# Designing a nanobody against a DUF3775 protein

A tryptophan sits on a helix of a DUF3775 domain-containing protein from Alphaproteobacteria, one turn away from an aspartate. Together with nearby leucines and the first few residues of the chain, it forms the site for the nanobody examined here.

Target sequence: MVLGEVLERLGDEAYAAETLVALEDLNLMVQVEAAGRPFGEDIGEYAAGASRRFAQIASDEDWLALMTALERADDAGTACLKHMLEWSLRHDAKSADEGCGGECTCERS

Starting nanobody: QLQLVESGGGLVQAGGSMRLSCAASRNIFFFETGWHRQAPGKQRELVAKIDVGGAEYADSVKGRFTISRDNTKNTVYLQMNSLKVEDTAVYYCAATAFANFRTYWGQGTQVTVSS

The structures and the changes in binding all come from computational prediction, and none has been measured. Residues are numbered sequentially along each chain, not by an antibody scheme.

In the starting design, Phe30 in the nanobody's CDR1 loop and Phe98 in CDR3 both rest on target Trp63, while CDR2 lies along the target's N-terminal residues. Each variant is made from, and compared with, the best design so far, called the parent. All substitutions are in the nanobody.

1. Phe29Met and Phe30Leu, both in CDR1, make the modelled interaction weaker. In the parent, Phe30 lies against target Asp60 and Trp63, while Phe29 has no consistent contact. The variant cannot be placed reliably, so its contacts are unknown. Losing an aromatic ring beside the tryptophan is a plausible cost, though either substitution could contribute. The starting design remains the parent.

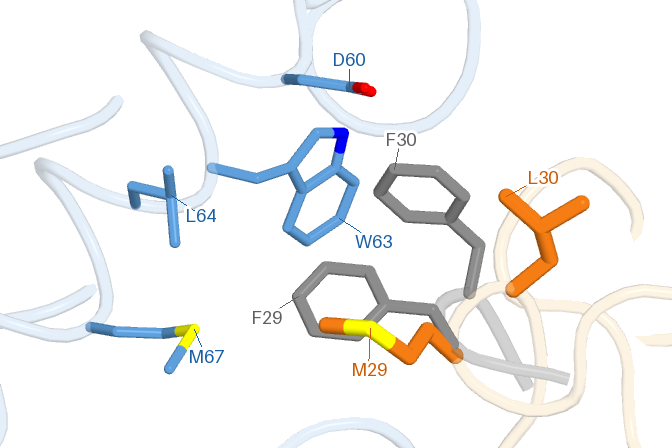
Phe30Leu and Phe29Met are overlaid on the parent's pose near target Asp60, Trp63, Leu64 and Met67, with old side chains gray, new ones orange and target residues blue. Only one of the repeated predictions is pictured each time, with dashes for its possible hydrogen bonds; the description keeps to bonds found in a majority of the models.

2. With Gly53Leu and Glu56Val in CDR2, the nanobody is predicted to bind more tightly. Gly53 only grazes target Leu3, whereas Leu53 packs against target Met1, Val2 and Leu3. Val56 gives up the glutamate's hydrogen bonds to the target backbone but still touches Met1, and it removes a negative charge close to target Glu5. The nanobody's Lys49 also gains packing against that glutamate. Added hydrophobic contact and reduced repulsion may both help. This variant becomes the parent.

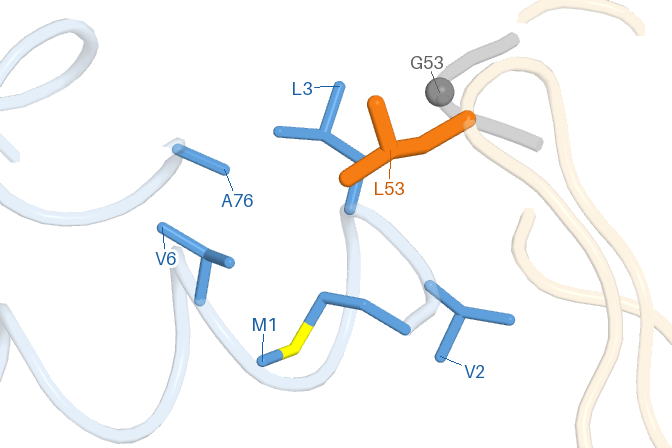
Gly53Leu is shown with target Met1, Val2, Leu3, Val6 and Ala76.

3. Leu53Trp and Phe101Asn are predicted to destabilize the complex severely. The parent's Leu53 covers the target's first three residues, and Phe101 in CDR3 leans on target Leu7 and Glu8. No dependable structure emerges, but tryptophan may be too bulky for the first spot, and asparagine too small and polar for the second. Neither is kept.

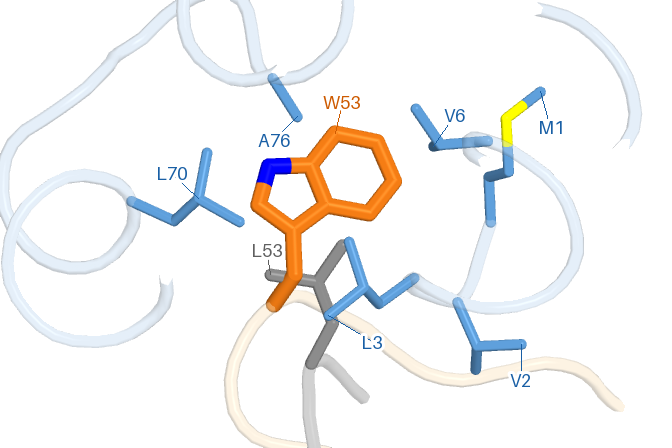
Leu53Trp appears among target Met1, Val2, Leu3, Leu70 and Ala76.

4. Pairing Gly54Tyr with Phe98Leu makes the modelled interaction much weaker, so the parent stays. Gly54 in CDR2 lightly brushes target Met1 and Val2, while Phe98 spans target Leu3, Gly4, Leu7 and Trp63. The new arrangement is uncertain. Leucine may fail to bridge the two helices as the ring does, and tyrosine may not fit where glycine sits.

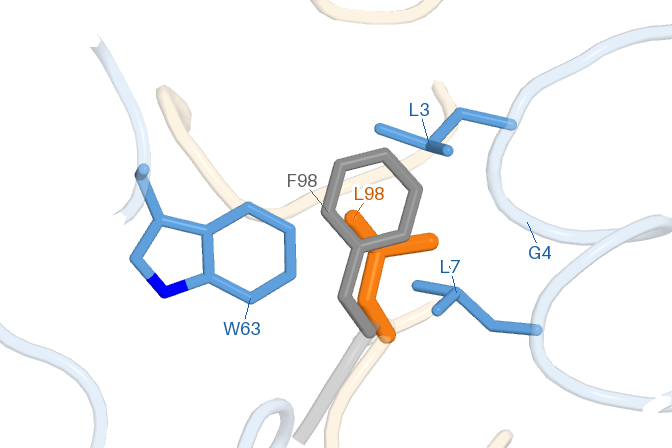
Phe98Leu is shown beside target Leu3, Gly4, Leu7 and Trp63.

5. Phe30Trp and Lys49His are predicted to diminish binding sharply. Trp30 meets target Asp60 and Trp63, just as the phenylalanine does. In CDR2, His49 keeps the contact with target Val2 but loses the lysine's packing and salt bridge with Glu5. Histidine is shorter and mostly uncharged at neutral pH, so the lost charge pair is the visible suspect, although the larger ring at position 30 could also matter. Both substitutions are dropped.

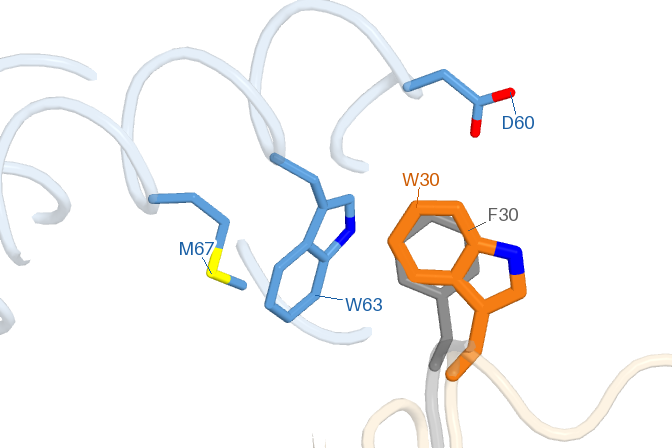
Phe30Trp is drawn with target Asp60, Trp63 and Met67.

6. A variant carrying Phe98Ile and Ala99Trp in CDR3 is predicted to bind far more weakly. It replaces the ring lying between target Leu7 and Trp63 with a branched side chain, and adds bulk where Ala99 only skims target Ala55 and Gln56. Without a trustworthy pose, lost packing and crowding are both only possibilities. The parent is unchanged.

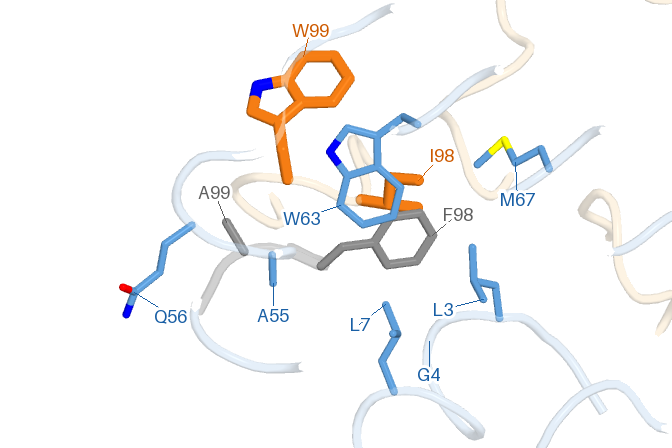
Phe98Ile and Ala99Trp appear with target Leu3, Leu7, Ala55, Gln56 and Trp63.

7. Ala55Ile in CDR2 and Ala99Arg in CDR3 are predicted to stabilize the complex. The nanobody's Ile55, like the alanine before it, hardly reaches target Met1 and Val2. Arg99 does much more than its predecessor: it packs against target Ala55 and Trp63, hydrogen-bonds to the backbone of Ala58 and forms a salt bridge with Asp60. Arginine's long stem and charged tip suit a tryptophan next to an acid, so the contacts point to position 99, though the pair is tested together. Both pass into the new parent.

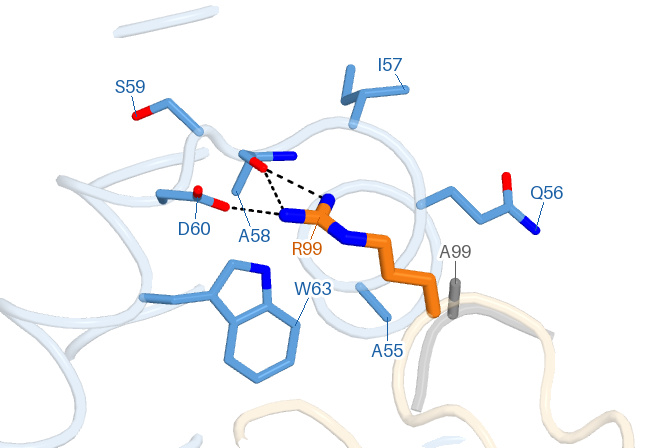
Ala99Arg is shown with target Ala55, Ala58, Asp60 and Trp63.

8. The modelled interaction gets far weaker with Asp51Tyr and Phe101Val. In the parent's CDR2, Asp51 touches target Val2 and Leu3 and hydrogen-bonds to the backbone of Leu3 and Gly4. A short carboxylate suits the exposed NH groups at the start of a helix, and tyrosine probably cannot take its place. Valine also offers less surface to target Leu7 and Glu8. The variant has no reliable pose and is set aside.

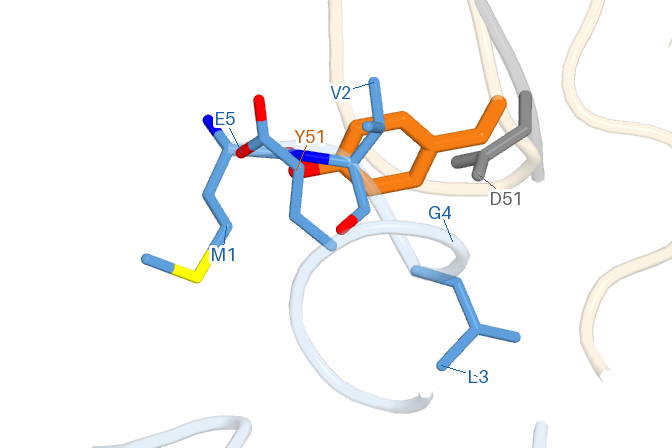
Asp51Tyr is overlaid on the parent's pose beside target Met1 through Glu5.

9. Phe98Leu and Arg99Tyr are predicted to diminish binding greatly. Leu98 still reaches target Leu3 and Leu7 but loses Gly4 and Trp63. Tyr99 makes only glancing contact with target Ala55 and Gln56, and the arginine's salt bridge and hydrogen bond are gone. Elsewhere, Val56 gains target Val2 while Leu53 loses target Ala76. Neither substituted residue now packs against the tryptophan, which likely accounts for part of the loss. The parent stands.

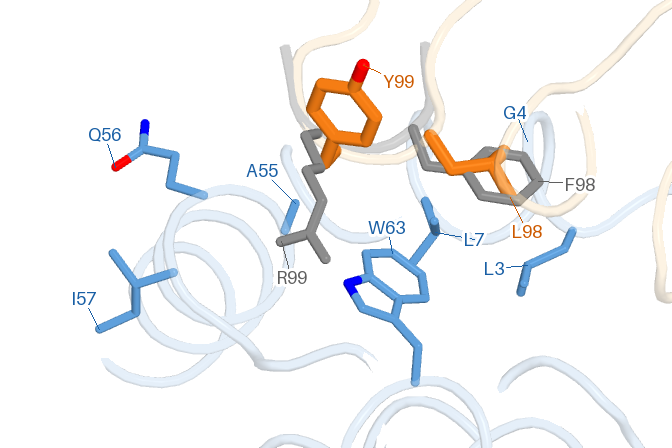
Phe98Leu and Arg99Tyr are drawn with target Leu3, Leu7, Ala55, Gln56 and Trp63.

10. Lys49Val and Gly54Ile, both in CDR2, are predicted to destabilize the complex markedly, and neither is carried forward. The new contacts cannot be read with confidence. Still, valine cannot replace the lysine's salt bridge to target Glu5, and isoleucine may strain the loop near target Met1 and Val2, since glycine allows backbone angles that branched residues resist.

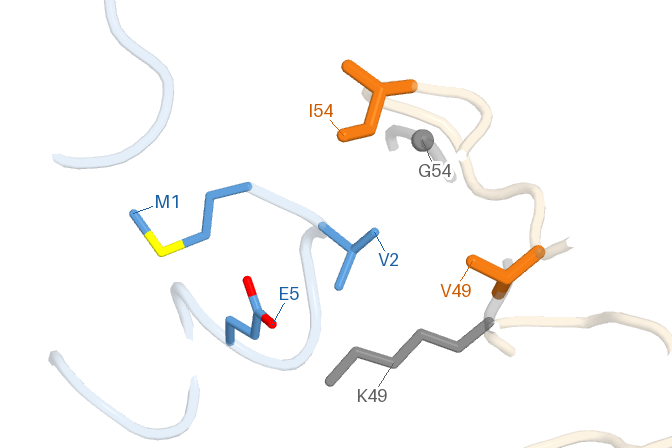
Lys49Val and Gly54Ile are shown near target Met1, Val2 and Glu5.

11. With Asp51Trp and Arg99Tyr, the nanobody is expected to bind much more weakly. Aromatic rings replace both the aspartate that bonds to the backbone of target Leu3 and Gly4 and the arginine that pairs with target Asp60. The binding geometry is unresolved, but extra ring surface seems a poor exchange for these polar links. The parent is retained.

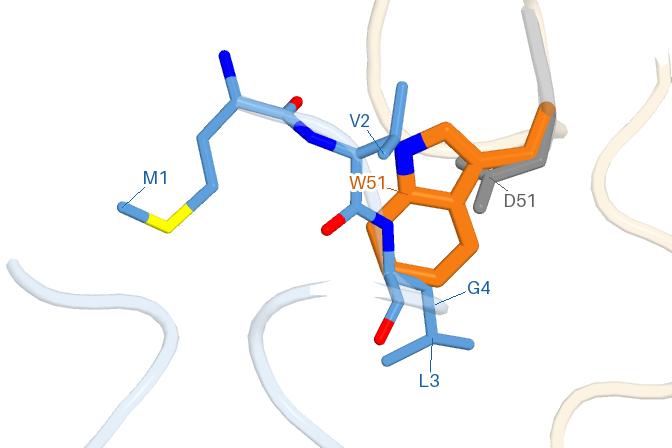
Asp51Trp is superimposed on the parent's pose next to target Met1 through Gly4.

12. Val52Phe and Gly54Ser in CDR2 leave the modelled interaction much weaker. Val52 touches target Leu3 and Met67, whereas Phe52 keeps Met67 but trades Leu3 for Glu71. Ser54 adds hydrogen bonds to the backbone of target Met1 and Val2, while the nanobody's Val56 loses its contact with that methionine. The new bonds apparently do not make up for disturbed packing or the loss of glycine's flexibility, and the variant is discarded.

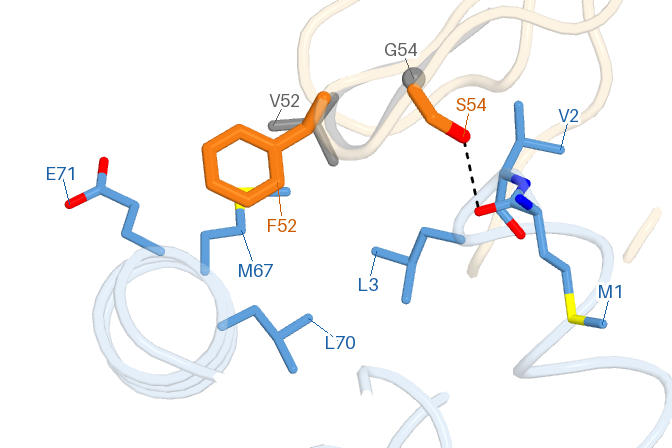
Val52Phe and Gly54Ser appear with target Met1, Val2, Leu3, Met67 and Glu71.

13. Phe29Tyr and Arg99Val are predicted to diminish binding. In the current parent, Phe29 rests on target Leu64 and Met67, but Tyr29 only brushes Met67. Val99 touches target Gln56 in place of the arginine's links to Ala55, Ala58, Asp60 and Trp63. Valine has neither the reach nor the charge for that role, which may explain the result. The parent keeps its place.

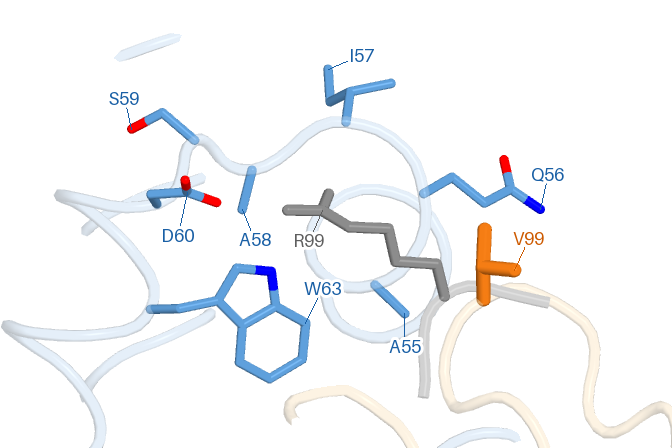
Arg99Val is shown along target Ala55 through Asp60, with Trp63.

14. Combining Phe98Met and Arg99Thr is predicted to destabilize the complex severely. Both original residues contact target Trp63. No credible pose is available, but flexible methionine may be a poor stand-in for a flat ring, and threonine cannot form a salt bridge with target Asp60. Neither substitution is adopted.

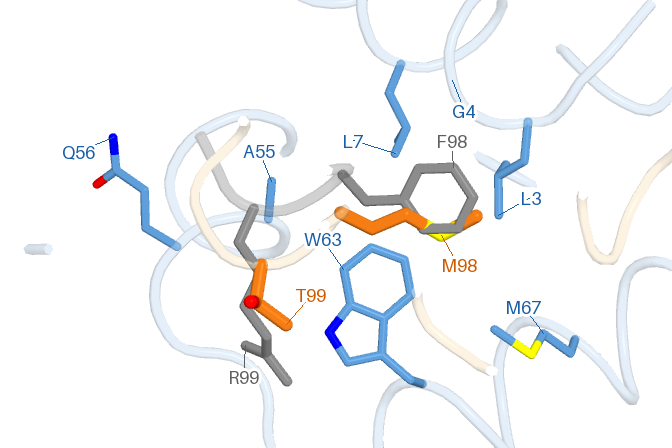
Phe98Met and Arg99Thr are drawn among target Leu3, Leu7, Ala55, Trp63 and Met67.

15. Glu32His and Arg99Met make the modelled interaction far weaker, leaving the parent as it is. Glu32 in CDR1 lies against target Val2, and what histidine does there is unclear because the variant's placement is uncertain. Methionine retains much of arginine's length but lacks its charged tip, so losing the bonds to target Ala58 and Asp60 may contribute.

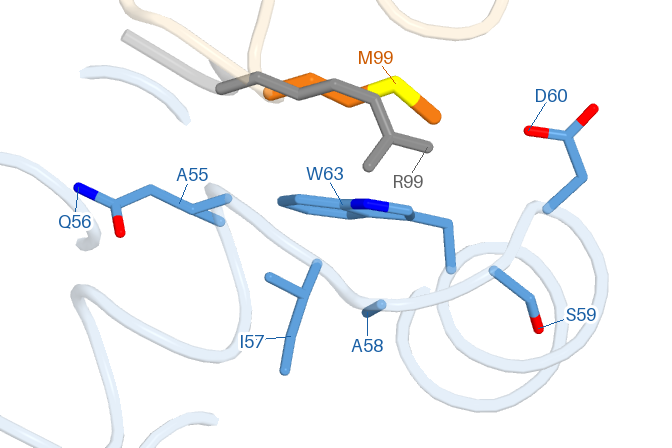
Arg99Met appears beside target Ala55, Ala58, Asp60 and Trp63.

16. Phe29Leu and Ile55Thr are predicted to boost binding. Leu29 touches target Leu64 and Met67 more lightly than the phenylalanine does, which does not explain a gain. The nanobody's Thr55, however, forms a backbone-to-backbone hydrogen bond with target Met1, and Arg99 adds a hydrogen bond to the backbone of target Ala55. Small adjustments of the loops may matter more here than direct side-chain contact. This variant becomes the parent.

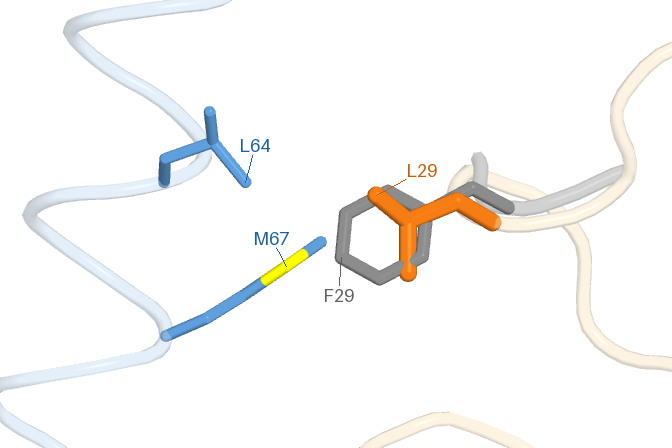
Phe29Leu is shown with target Leu64 and Met67.

17. A nanobody with Asp51Val and Leu53Tyr is predicted to bind far more weakly. Valine is close to aspartate in size, but its side chain cannot hydrogen-bond to the backbone of target Leu3 and Gly4. Tyrosine may crowd the space that Leu53 fills between the target's first three residues and Ala76. There is no reliable structure to check either idea against, and the parent stays.

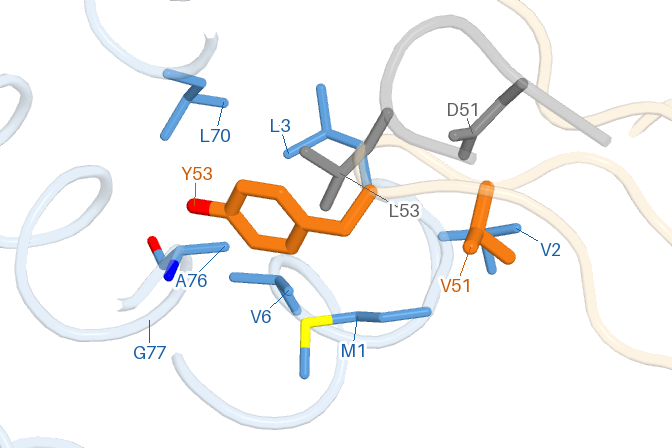
Leu53Tyr and Asp51Val are overlaid on the parent's pose near target Met1, Val2, Leu3, Leu70 and Ala76.

18. Leu53Glu and Thr55Arg make the modelled interaction much weaker. The nanobody shifts on the target: Glu53 finds no lasting contact, and Arg55 forms a salt bridge with target Glu107 in place of the backbone bond to Met1. A charge is probably unwelcome in the hydrophobic spot that leucine occupies, and the new salt bridge does not appear to compensate. The variant is not kept.

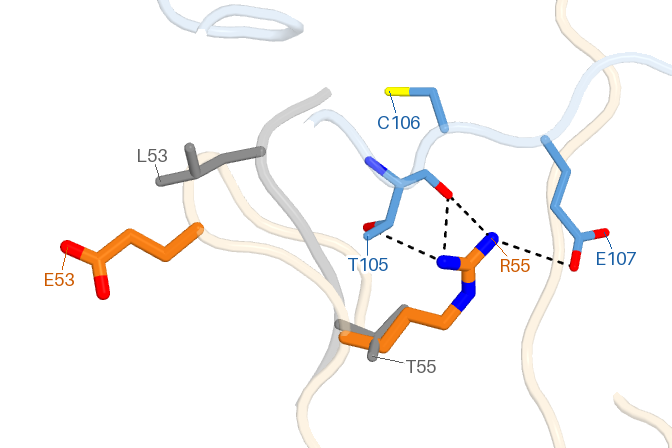
Leu53Glu and Thr55Arg are shown near target Thr105, Cys106 and Glu107, with the parent laid onto the variant's pose.

The best design overall is variant 16, which is predicted to bind far more tightly than the starting nanobody. Its net substitutions are Phe29Leu, Gly53Leu, Ala55Thr, Glu56Val and Ala99Arg.

Final nanobody: QLQLVESGGGLVQAGGSMRLSCAASRNILFFETGWHRQAPGKQRELVAKIDVLGTVYADSVKGRFTISRDNTKNTVYLQMNSLKVEDTAVYYCAATAFRNFRTYWGQGTQVTVSS

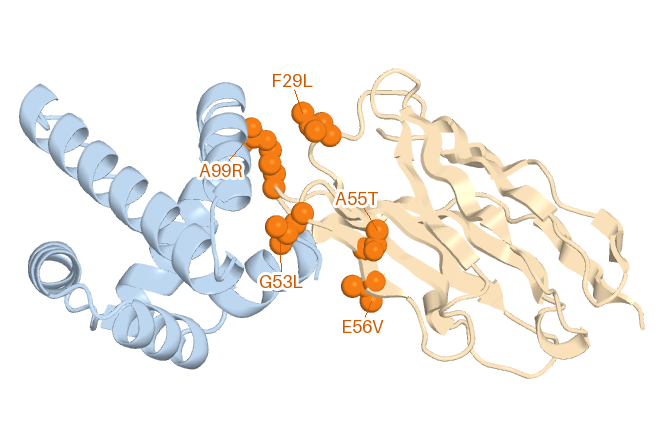
The whole final complex is shown with the target pale blue, the nanobody pale orange and the side chains that differ from the start as orange spheres.

What does this target want from a binder? Because the substitutions come in pairs, the preferences of single positions are inferences. At the target's N-terminus, the predictions favor a CDR2 with Asp51 to accept backbone hydrogen bonds and Lys49 to pair with target Glu5. Around them they favor moderate aliphatic side chains (Val52, Leu53 and Val56), glycine at position 54 and a backbone bond from Thr55, with Glu32 of CDR1 packed alongside.

Around target Trp63 and Leu7, the predictions favor phenylalanines at nanobody positions 30, 98 and 101, plus an arginine at 99 that reaches both the tryptophan and target Asp60. They disfavor replacing those rings with smaller side chains, removing either salt bridge or the aspartate's hydrogen bonds, crowding positions 51 to 54 with aromatics, and placing an acid at 53 or 56.